# Fitting a minibinder to the helices and strands of lumazine synthase

This site on bacterial 6,7-dimethyl-8-ribityllumazine synthase posed a mixed chemical problem. Greasy methionine, leucine and phenylalanine side chains lay close to charged residues and to the polar backbone of a strand, so a 72-residue minibinder had to meet several kinds of chemistry with one surface.

Target sequence: MQRKKQIKSKIENKKVSSARVAIVVSAFNSDITESLLSGSKNVLNENNVSVKDKDIYRVPGSFELPLACLKIAESGNYDGIIALGSVIKGGTDHYYYVAGESARGIMDVMLKTSVPIGFGIITTDNLKDAKARSGIKNNKGREAADALLSMISIF

Starting binder: DDDDDDDDDDEDKKKLLKLRDKFIEMAKNGEKLSEEDRQEFADLVAKVVVKHGSDFIQQFMIAAYILAAKNQ

The predicted pose of the binder on its target:
Amino acid sequence: MQRKKQIKSKIENKKVSSARVAIVVSAFNSDITESLLSGSKNVLNENNVSVKDKDIYRVPGSFELPLACLKIAESGNYDGIIALGSVIKGGTDHYYYVAGESARGIMDVMLKTSVPIGFGIITTDNLKDAKARSGIKNNKGREAADALLSMISIF
Amino acid sequence: DDDDDDDDDDEDKKKLLKLRDKFIEMAKNGEKLSEEDRQEFADLVAKVVVKHGSDFIQQFMIAAYILAAKNQ
Repeated sequence: MQRKKQIKSKIENKKVSSARVAIVVSAFNSDITESLLSGSKNVLNENNVSVKDKDIYRVPGSFELPLACLKIAESGNYDGIIALGSVIKGGTDHYYYVAGESARGIMDVMLKTSVPIGFGIITTDNLKDAKARSGIKNNKGREAADALLSMISIF
Repeated sequence: DDDDDDDDDDEDKKKLLKLRDKFIEMAKNGEKLSEEDRQEFADLVAKVVVKHGSDFIQQFMIAAYILAAKNQ
């Protein structure tokens, strides 16, 4: 009769730590988005989720994030995706279009594929507000990774 | 006060909150998402992000995932 050895399935921790995660990061506003990437990596490391350089996909801007996420989701290689971008109003005529369509597209991919996507596209009026969301303490890339791992742990 | 009360009264934001709650209930009931509801939700997400920014959008992403993944 053994008892203590009956290893309880570590439902949430085991599922999370074994998750295969891709990160898609926009190159536009790269100082901001690289800080978001660092935040996401920190959360993944804290949860023992390994992400290698080949699992990090770079796209030119936030408008390209939905298609990249769709291709990655359809590959079957990943259990979840973190999408990272920064859209700053004062920097482009296209702010409204890029902000709205990147969010719509990420939602569509997730609903079509059932692959969870941690949403880390920040949309701000200016660079100061983008920096405030990509710092050491307040980091939307960290929040996106936390949300992804939460979604993975639900099922 | 601030702009928040006007934003809370925004028709698109109100609809998005109602759809979030509807999605959660649909997931409990095993219901599937219609194409019209999916498009309406995605359209509202875009509109809310354009007007209010993306700070609050994660809760809507999570609700949508719960519905899609629960095999409704």

Every structure and binding outcome here was predicted, and none was measured. In each round, substitutions were made in the parent sequence, meaning the best binder up to that point, and the result was compared with it.

## The two contact helices and their connecting loop

Round 1 combined A46L and A64D. Binder Ala46, in helix 2, lay against target Gly100 and Arg104, while Ala64, in helix 3, touched target Met107 and Leu111. The pair was predicted to diminish binding sharply and was dropped. Leu46 additionally reached target Glu101, but Asp64 made no lasting contact, and the binder's loop lost a hydrogen bond and a salt bridge. A carboxylate facing greasy side chains was a plausible cause, although the leucine could also have contributed.

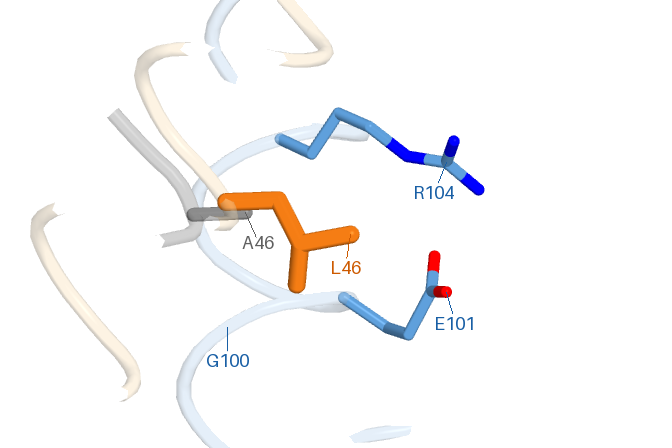
A46L is shown with target Gly100, Glu101 and Arg104, with the old side chain gray, the new one orange and target residues blue, as in all close-ups. In every panel, a dashed line is a polar contact in that particular model; some don't hold up in repeat predictions, and the text doesn't count them.

Round 2 paired D55I with Q58R. Binder Asp55 formed a salt bridge with target Arg133, and Gln58 touched target Phe119 and Ala147 while hydrogen-bonding to the Phe119 backbone. The variant scored far below the parent sequence. No reliable binding arrangement emerged, so it was only a guess that the lost charge pair or the long arginine was responsible.

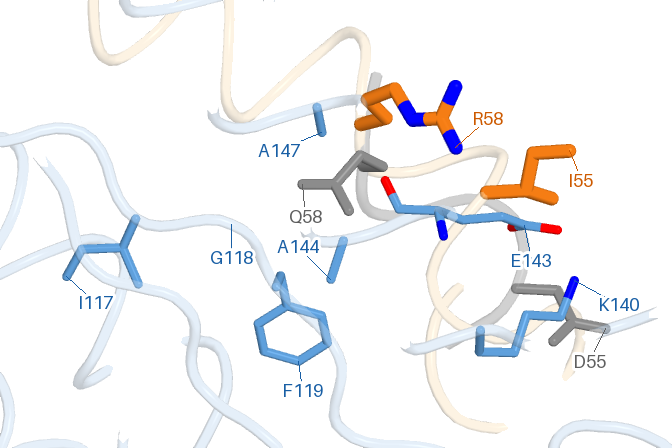
Q58R and D55I are shown with target residues including Phe119, Lys140, Glu143 and Ala147.

Round 3 introduced Q58N and M61A. Binder Gln58 held the backbone of target Phe119, and Met61 reached target Ile106, Met107, Met110 and Phe119. This version came out ahead in the prediction and became the parent sequence. Asn58 kept the hydrogen bond with a shorter side chain, Ala61 touched only Met107, and binder Phe41 and Val45 gained contacts with target Leu111 and Met107, respectively. Smaller residues may have let the helices settle better, though neither substitution was tested alone.

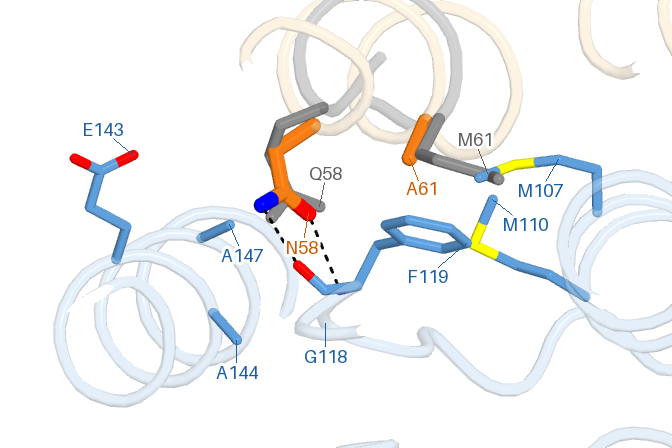
Q58N and M61A are shown with target residues including Met107, Met110, Phe119 and Ala147.

In round 4 the substitutions were S54K and A68E. Binder Ser54 touched target Phe119 and hydrogen-bonded to Ile121 and Thr123, while Ala68 rested against target Leu111. The design fell far behind in the prediction and was discarded. The modelled complex was too uncertain to interpret, but two long, charged side chains were probably hard to accommodate where small ones had sat.

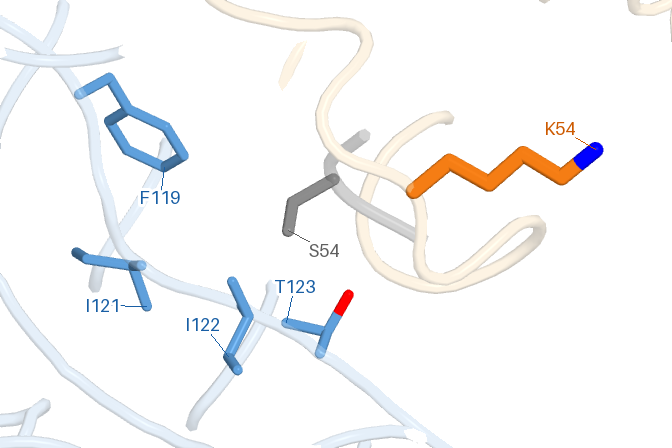
S54K is shown with target Phe119, Ile121, Ile122 and Thr123.

## Along the helix faces

Round 5 brought in D43Y and V50Y. Binder Asp43 had paired with the charge of target Arg104, and Val50 had leaned on target Tyr96. Predicted binding diminished greatly, leaving the parent sequence in place. Neither tyrosine found a steady partner, which suggested that a salt bridge and a compact hydrophobic contact had been surrendered for little return.

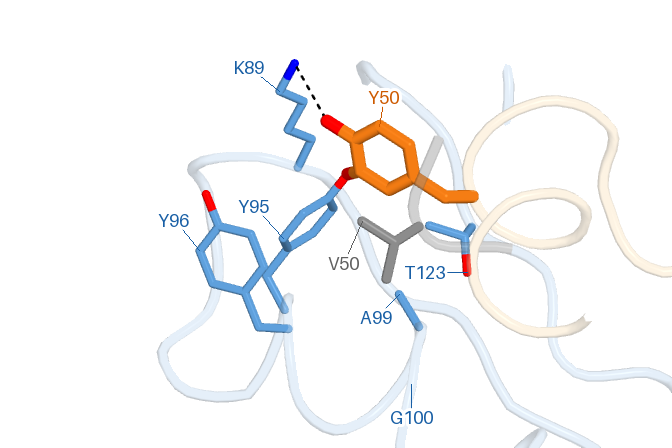
V50Y is shown with target residues including Tyr95, Tyr96 and Ala99.

Round 6 tested F41D alone, replacing a binder ring that covered target Met107 and Leu111. It scored far below the parent sequence and was set aside. Asp41 did not engage the target, and binder Ala61 and Tyr65 lost their contacts with target Met107 and Met110, respectively. This patch seemed to need a nonpolar cover, which a short, water-loving carboxylate could not supply.

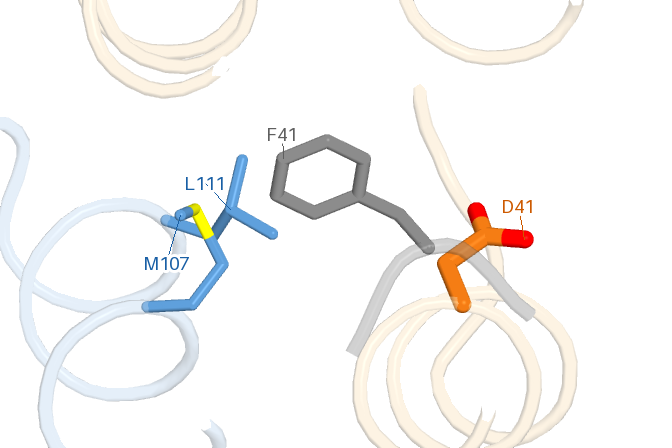
F41D is shown with target Met107 and Leu111.

Round 7 joined I57V to A64P. In binder helix 3, Ile57 touched target Phe119 and Ala64 touched target Leu111. The combination came out far behind in the prediction and was not kept. No dependable placement on the target was found. Proline lacks the backbone NH that a helix uses for hydrogen bonding, making it the likelier culprit, though valine also shortened the reach toward Phe119.

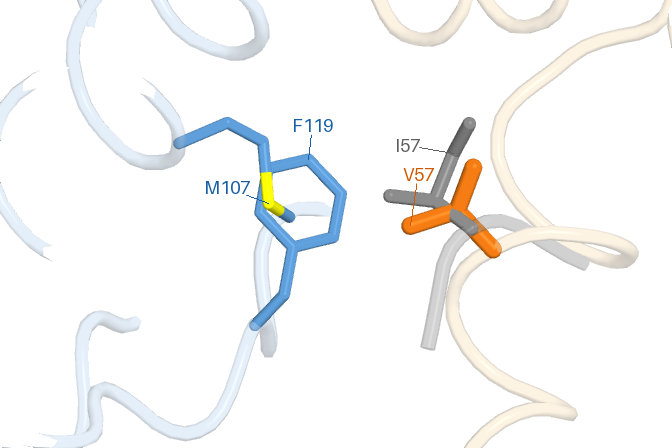
I57V is shown with target Met107 and Phe119.

The single substitution in round 8 was I62Y, where binder Ile62 met target Ala147 and Met151. It was predicted to diminish binding severely and was rejected. Tyr62 kept Met151 and reached target Ser150 and Ile154, but left Ala147. Touching more residues did not help, perhaps because the rigid ring fitted the space beside Ala147 poorly.

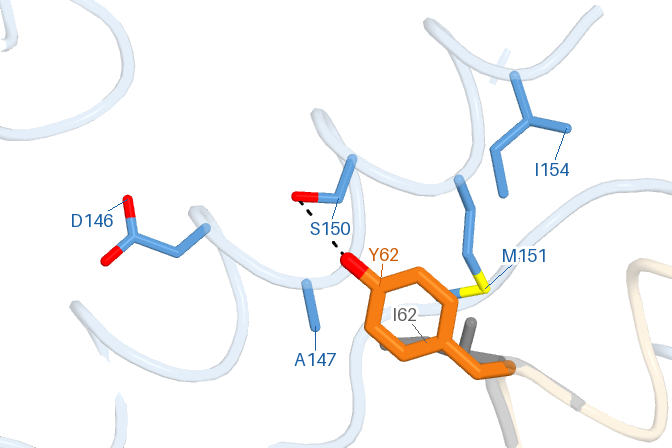
I62Y is shown with target residues including Ala147, Ser150, Met151 and Ile154.

## The target strand and its surroundings

Round 9 combined S54Q and A68N. Binder Ser54 supplied hydrogen bonds to target Ile121 and Thr123, and Ala68 contacted target Leu111. The result scored far below the parent sequence, which was retained. Gln54 lay along target Phe119 to Ile122 without those bonds, while Asn68 made new ones to the Leu111 backbone and Ser114. The salt bridges from binder Arg38 to target Asp108 and from Asp55 to Arg133 both disappeared, suggesting that the larger side chains had shifted the binder.

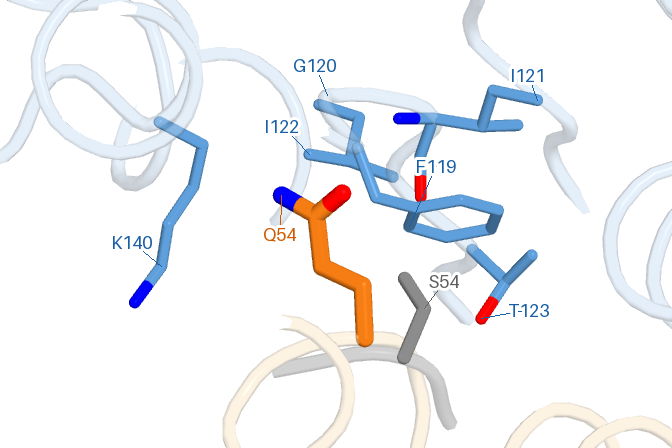
S54Q is shown with target residues including Phe119, Gly120, Ile121, Ile122 and Thr123.

Round 10 made D43F and G53Q. Binder Asp43 was the charge partner of target Arg104, whereas Gly53, in the loop, only grazed target Thr123. The prediction put this pair far behind, and it went no further. Phe43 merely brushed Arg104, and Gln53 gained contact with target Thr123 and Thr124. As in round 5, a ring had displaced the salt bridge, but losing glycine's backbone flexibility could also have mattered.

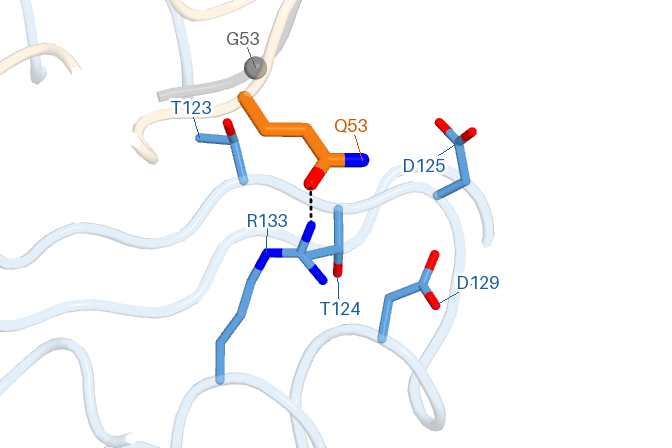
G53Q is shown with target residues including Thr123, Thr124 and Arg133.

Round 11 applied A46G and V49A. Binder Ala46 sat against target Gly100 and Arg104, and Val49 against target Ala99 and Ala103. Together they were predicted to diminish binding greatly, so neither was kept. Both replacements made only glancing contact. With such small residues on the target helix, the binder probably had to supply the filling, and glycine may also have weakened helix 2.

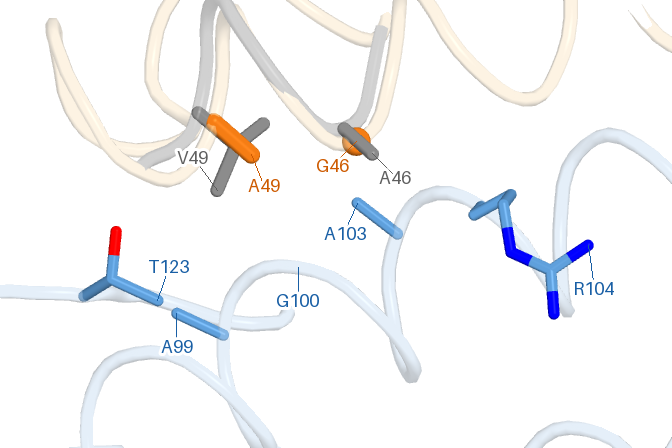
V49A and A46G are shown with target Ala99, Gly100, Ala103, Arg104 and Thr123.

## The rim and the methionine patch

Round 12 tested K70L, near the end of binder helix 3, where the lysine touched target Phe155. The variant came out behind in the prediction and was dropped. Leu70 touched the same ring, so the contacts did not explain the loss.

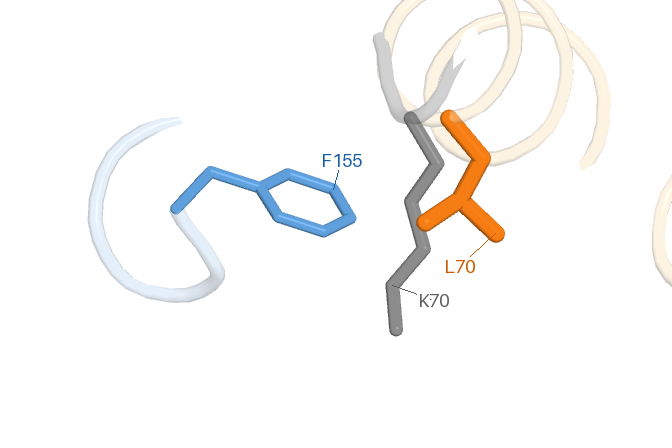
K70L is shown with target Phe155.

Round 13 tried A42L, at a binder alanine that scarcely reached target Arg104 and Asp108. It was predicted to boost binding and was carried forward as the parent sequence. Leu42 made full contact with both residues and with target Met107, which binder Ile57 now also touched. Leucine probably filled an empty space, lying against the methionine and the carbon portions of the charged side chains.

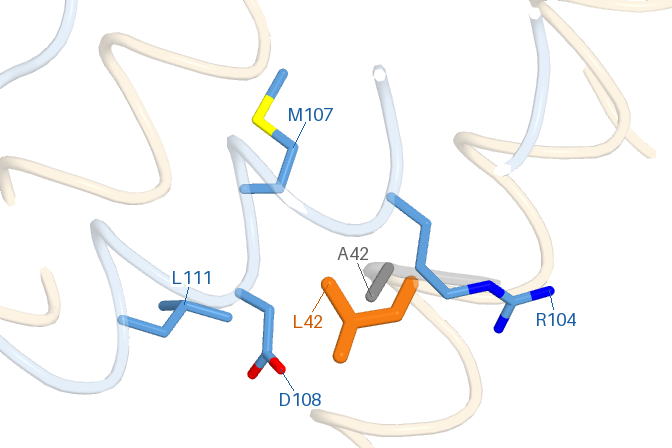
A42L is shown with target Arg104, Met107, Asp108 and Leu111.

Round 14 coupled A68F with K70M. Binder Ala68 touched target Leu111 and Ser114 and hydrogen-bonded to Ser114 through its backbone, while Lys70 now only skimmed target Phe155. The design scored far below the parent sequence and was abandoned. Phe68 kept both neighbors but lost the bond, Met70 had no stable partner, and binder Leu33 and Ala64 came off Leu111. All three replacements tried at position 68 were larger than alanine, hinting at limited room, but each came with another substitution.

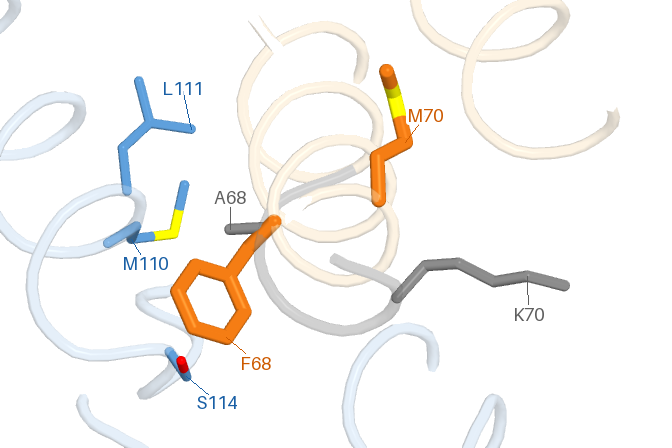
A68F and K70M are shown with target Met110, Leu111 and Ser114.

## Across the length of the interface

Round 15 combined V50T and Y65Q. Binder Val50 touched target Tyr96, and Tyr65 spanned target Ser114, Pro116, Met151 and Phe155. The pair landed far behind in the prediction and was discarded. Thr50 and Gln65 gained hydrogen bonds to the backbones of Tyr96 and Ser114, respectively, but binder Ser54 lost two to target Thr123. New polar bonds apparently did not compensate for that loss and the reduced nonpolar cover.

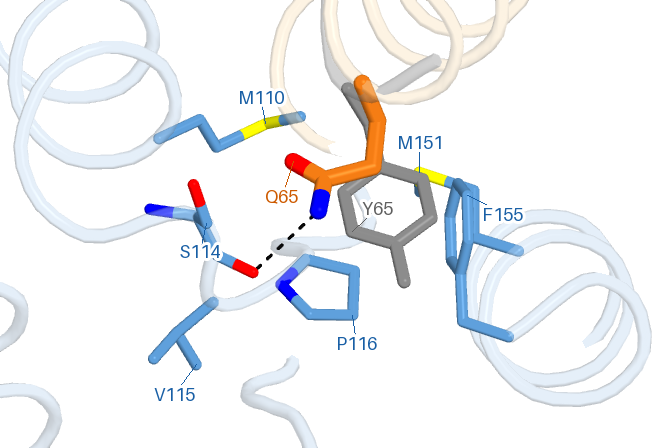
Y65Q is shown with target residues including Met110, Ser114, Pro116, Met151 and Phe155.

Round 16 introduced L33F and V45M. Binder Leu33 met target Leu111, and Val45 met target Ala103 and Met107. Predicted binding diminished steeply, and the parent sequence stood. Both replacements kept the same partners, but binder Ala46 left target Arg104 and Ala61 left Met110, which Tyr65 picked up. The extra bulk may have pushed neighboring residues out of position.

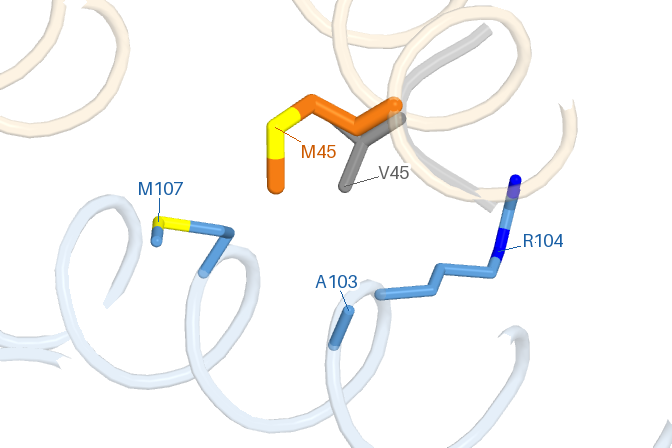
V45M is shown with target Ala103, Arg104 and Met107.

Round 17 paired D55N with Y65A. Binder Asp55 by then formed salt bridges with target Arg133 and Lys140, and Tyr65 covered target Ser114, Pro116, Met151 and Phe155. This variant scored below the parent sequence and was not kept. Neutral Asn55 hardly reached its former partners, and Ala65 retained only Met151. Either loss could have explained the decline, which was milder than with the pair in round 15.

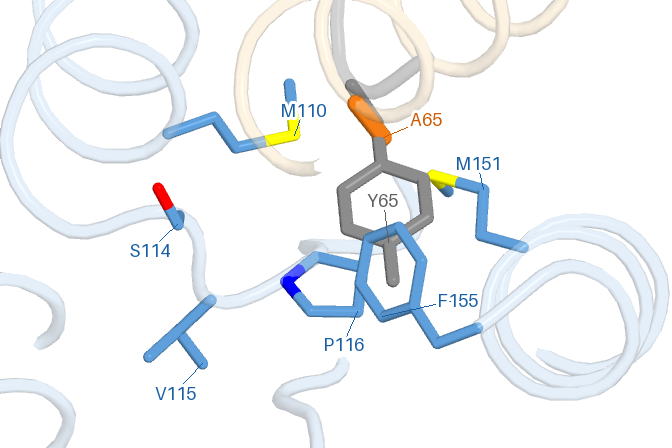
Y65A is shown with target residues including Ser114, Pro116, Met151 and Phe155.

Round 18 made I57M and Q72K. Binder Ile57 touched target Met107 and Phe119, and the terminal Gln72 hydrogen-bonded to target Ser114. The design came out ahead in the prediction and became the parent sequence. Met57 kept both partners, and Lys72 touched Ser114 without the bond. Binder Ser54 gained close contact with target Phe119 and Thr123, while Asp55 lost its bridge to Lys140. Flexible methionine may have eased the fit beside the strand, but its share could not be separated from the lysine's.

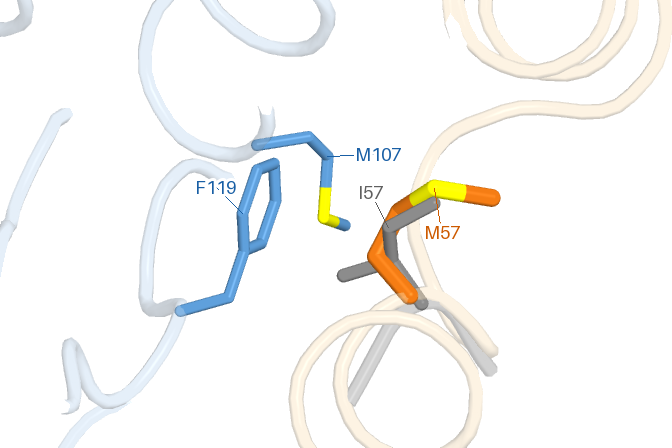
I57M is shown with target Met107 and Phe119.

Round 19 tested S54V. Binder Ser54 nestled against target Phe119 and Thr123 and hydrogen-bonded to the Ile121 backbone and to both the backbone and side chain of Thr123. The substitution was predicted to diminish binding sharply and was rejected. Val54 touched target Ile121 and Ile122 but made none of those bonds. Consistent with the lysine and glutamine variants, this position appeared to need serine's small size and well-placed hydroxyl.

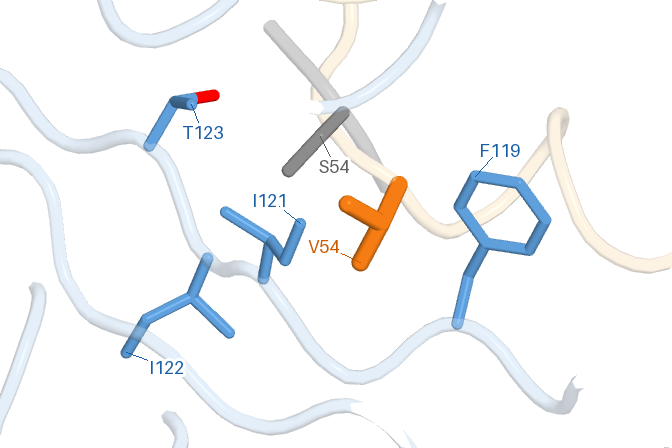
S54V is shown with target Phe119, Ile121, Ile122 and Thr123.

## What the target asked of a binder

The best design came from round 18 and carried A42L, I57M, Q58N, M61A and Q72K. It scored far above the starting binder, and its interface was predicted with confidence.

Final binder: DDDDDDDDDDEDKKKLLKLRDKFIEMAKNGEKLSEEDRQEFLDLVAKVVVKHGSDFMNQFAIAAYILAAKNK

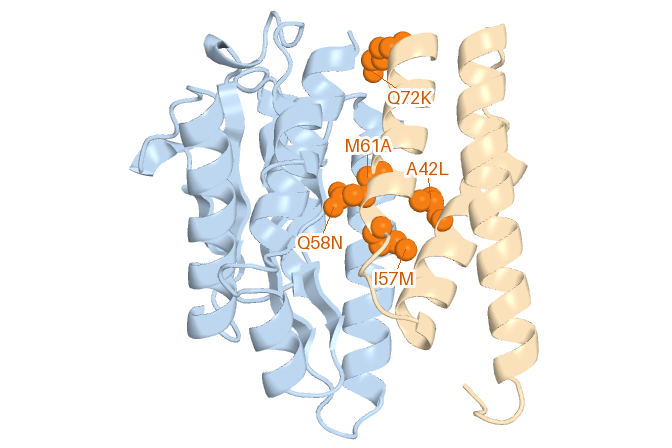
The whole final complex is shown with the target pale blue, the binder pale orange and the side chains that differ from the start as orange spheres.

The predictions favored a fitted nonpolar cover over target Met107 and Leu111, with the clearest evidence for binder Phe41 and Leu42, joined by Leu33, Val45 and Met57. At the target strand they favored small polar side chains, above all binder Ser54 facing Ile121 and Thr123, with Asn58 bonding to the Phe119 backbone. Binder Ile62 suited target Met151, and Tyr65 covered the adjoining Pro116 and Phe155.

With less certainty, since the evidence came from paired substitutions, the predictions favored alanine at binder positions 46, 61, 64 and 68, valine at 49 and 50, and aspartates at 43 and 55 opposite target Arg104 and Arg133. They argued against charge on the greasy patch, proline within helix 3, replacing Ser54, and extra bulk where the fit was already close. The one enlargement that helped on its own was at position 42, where the original side chain had hardly reached the target.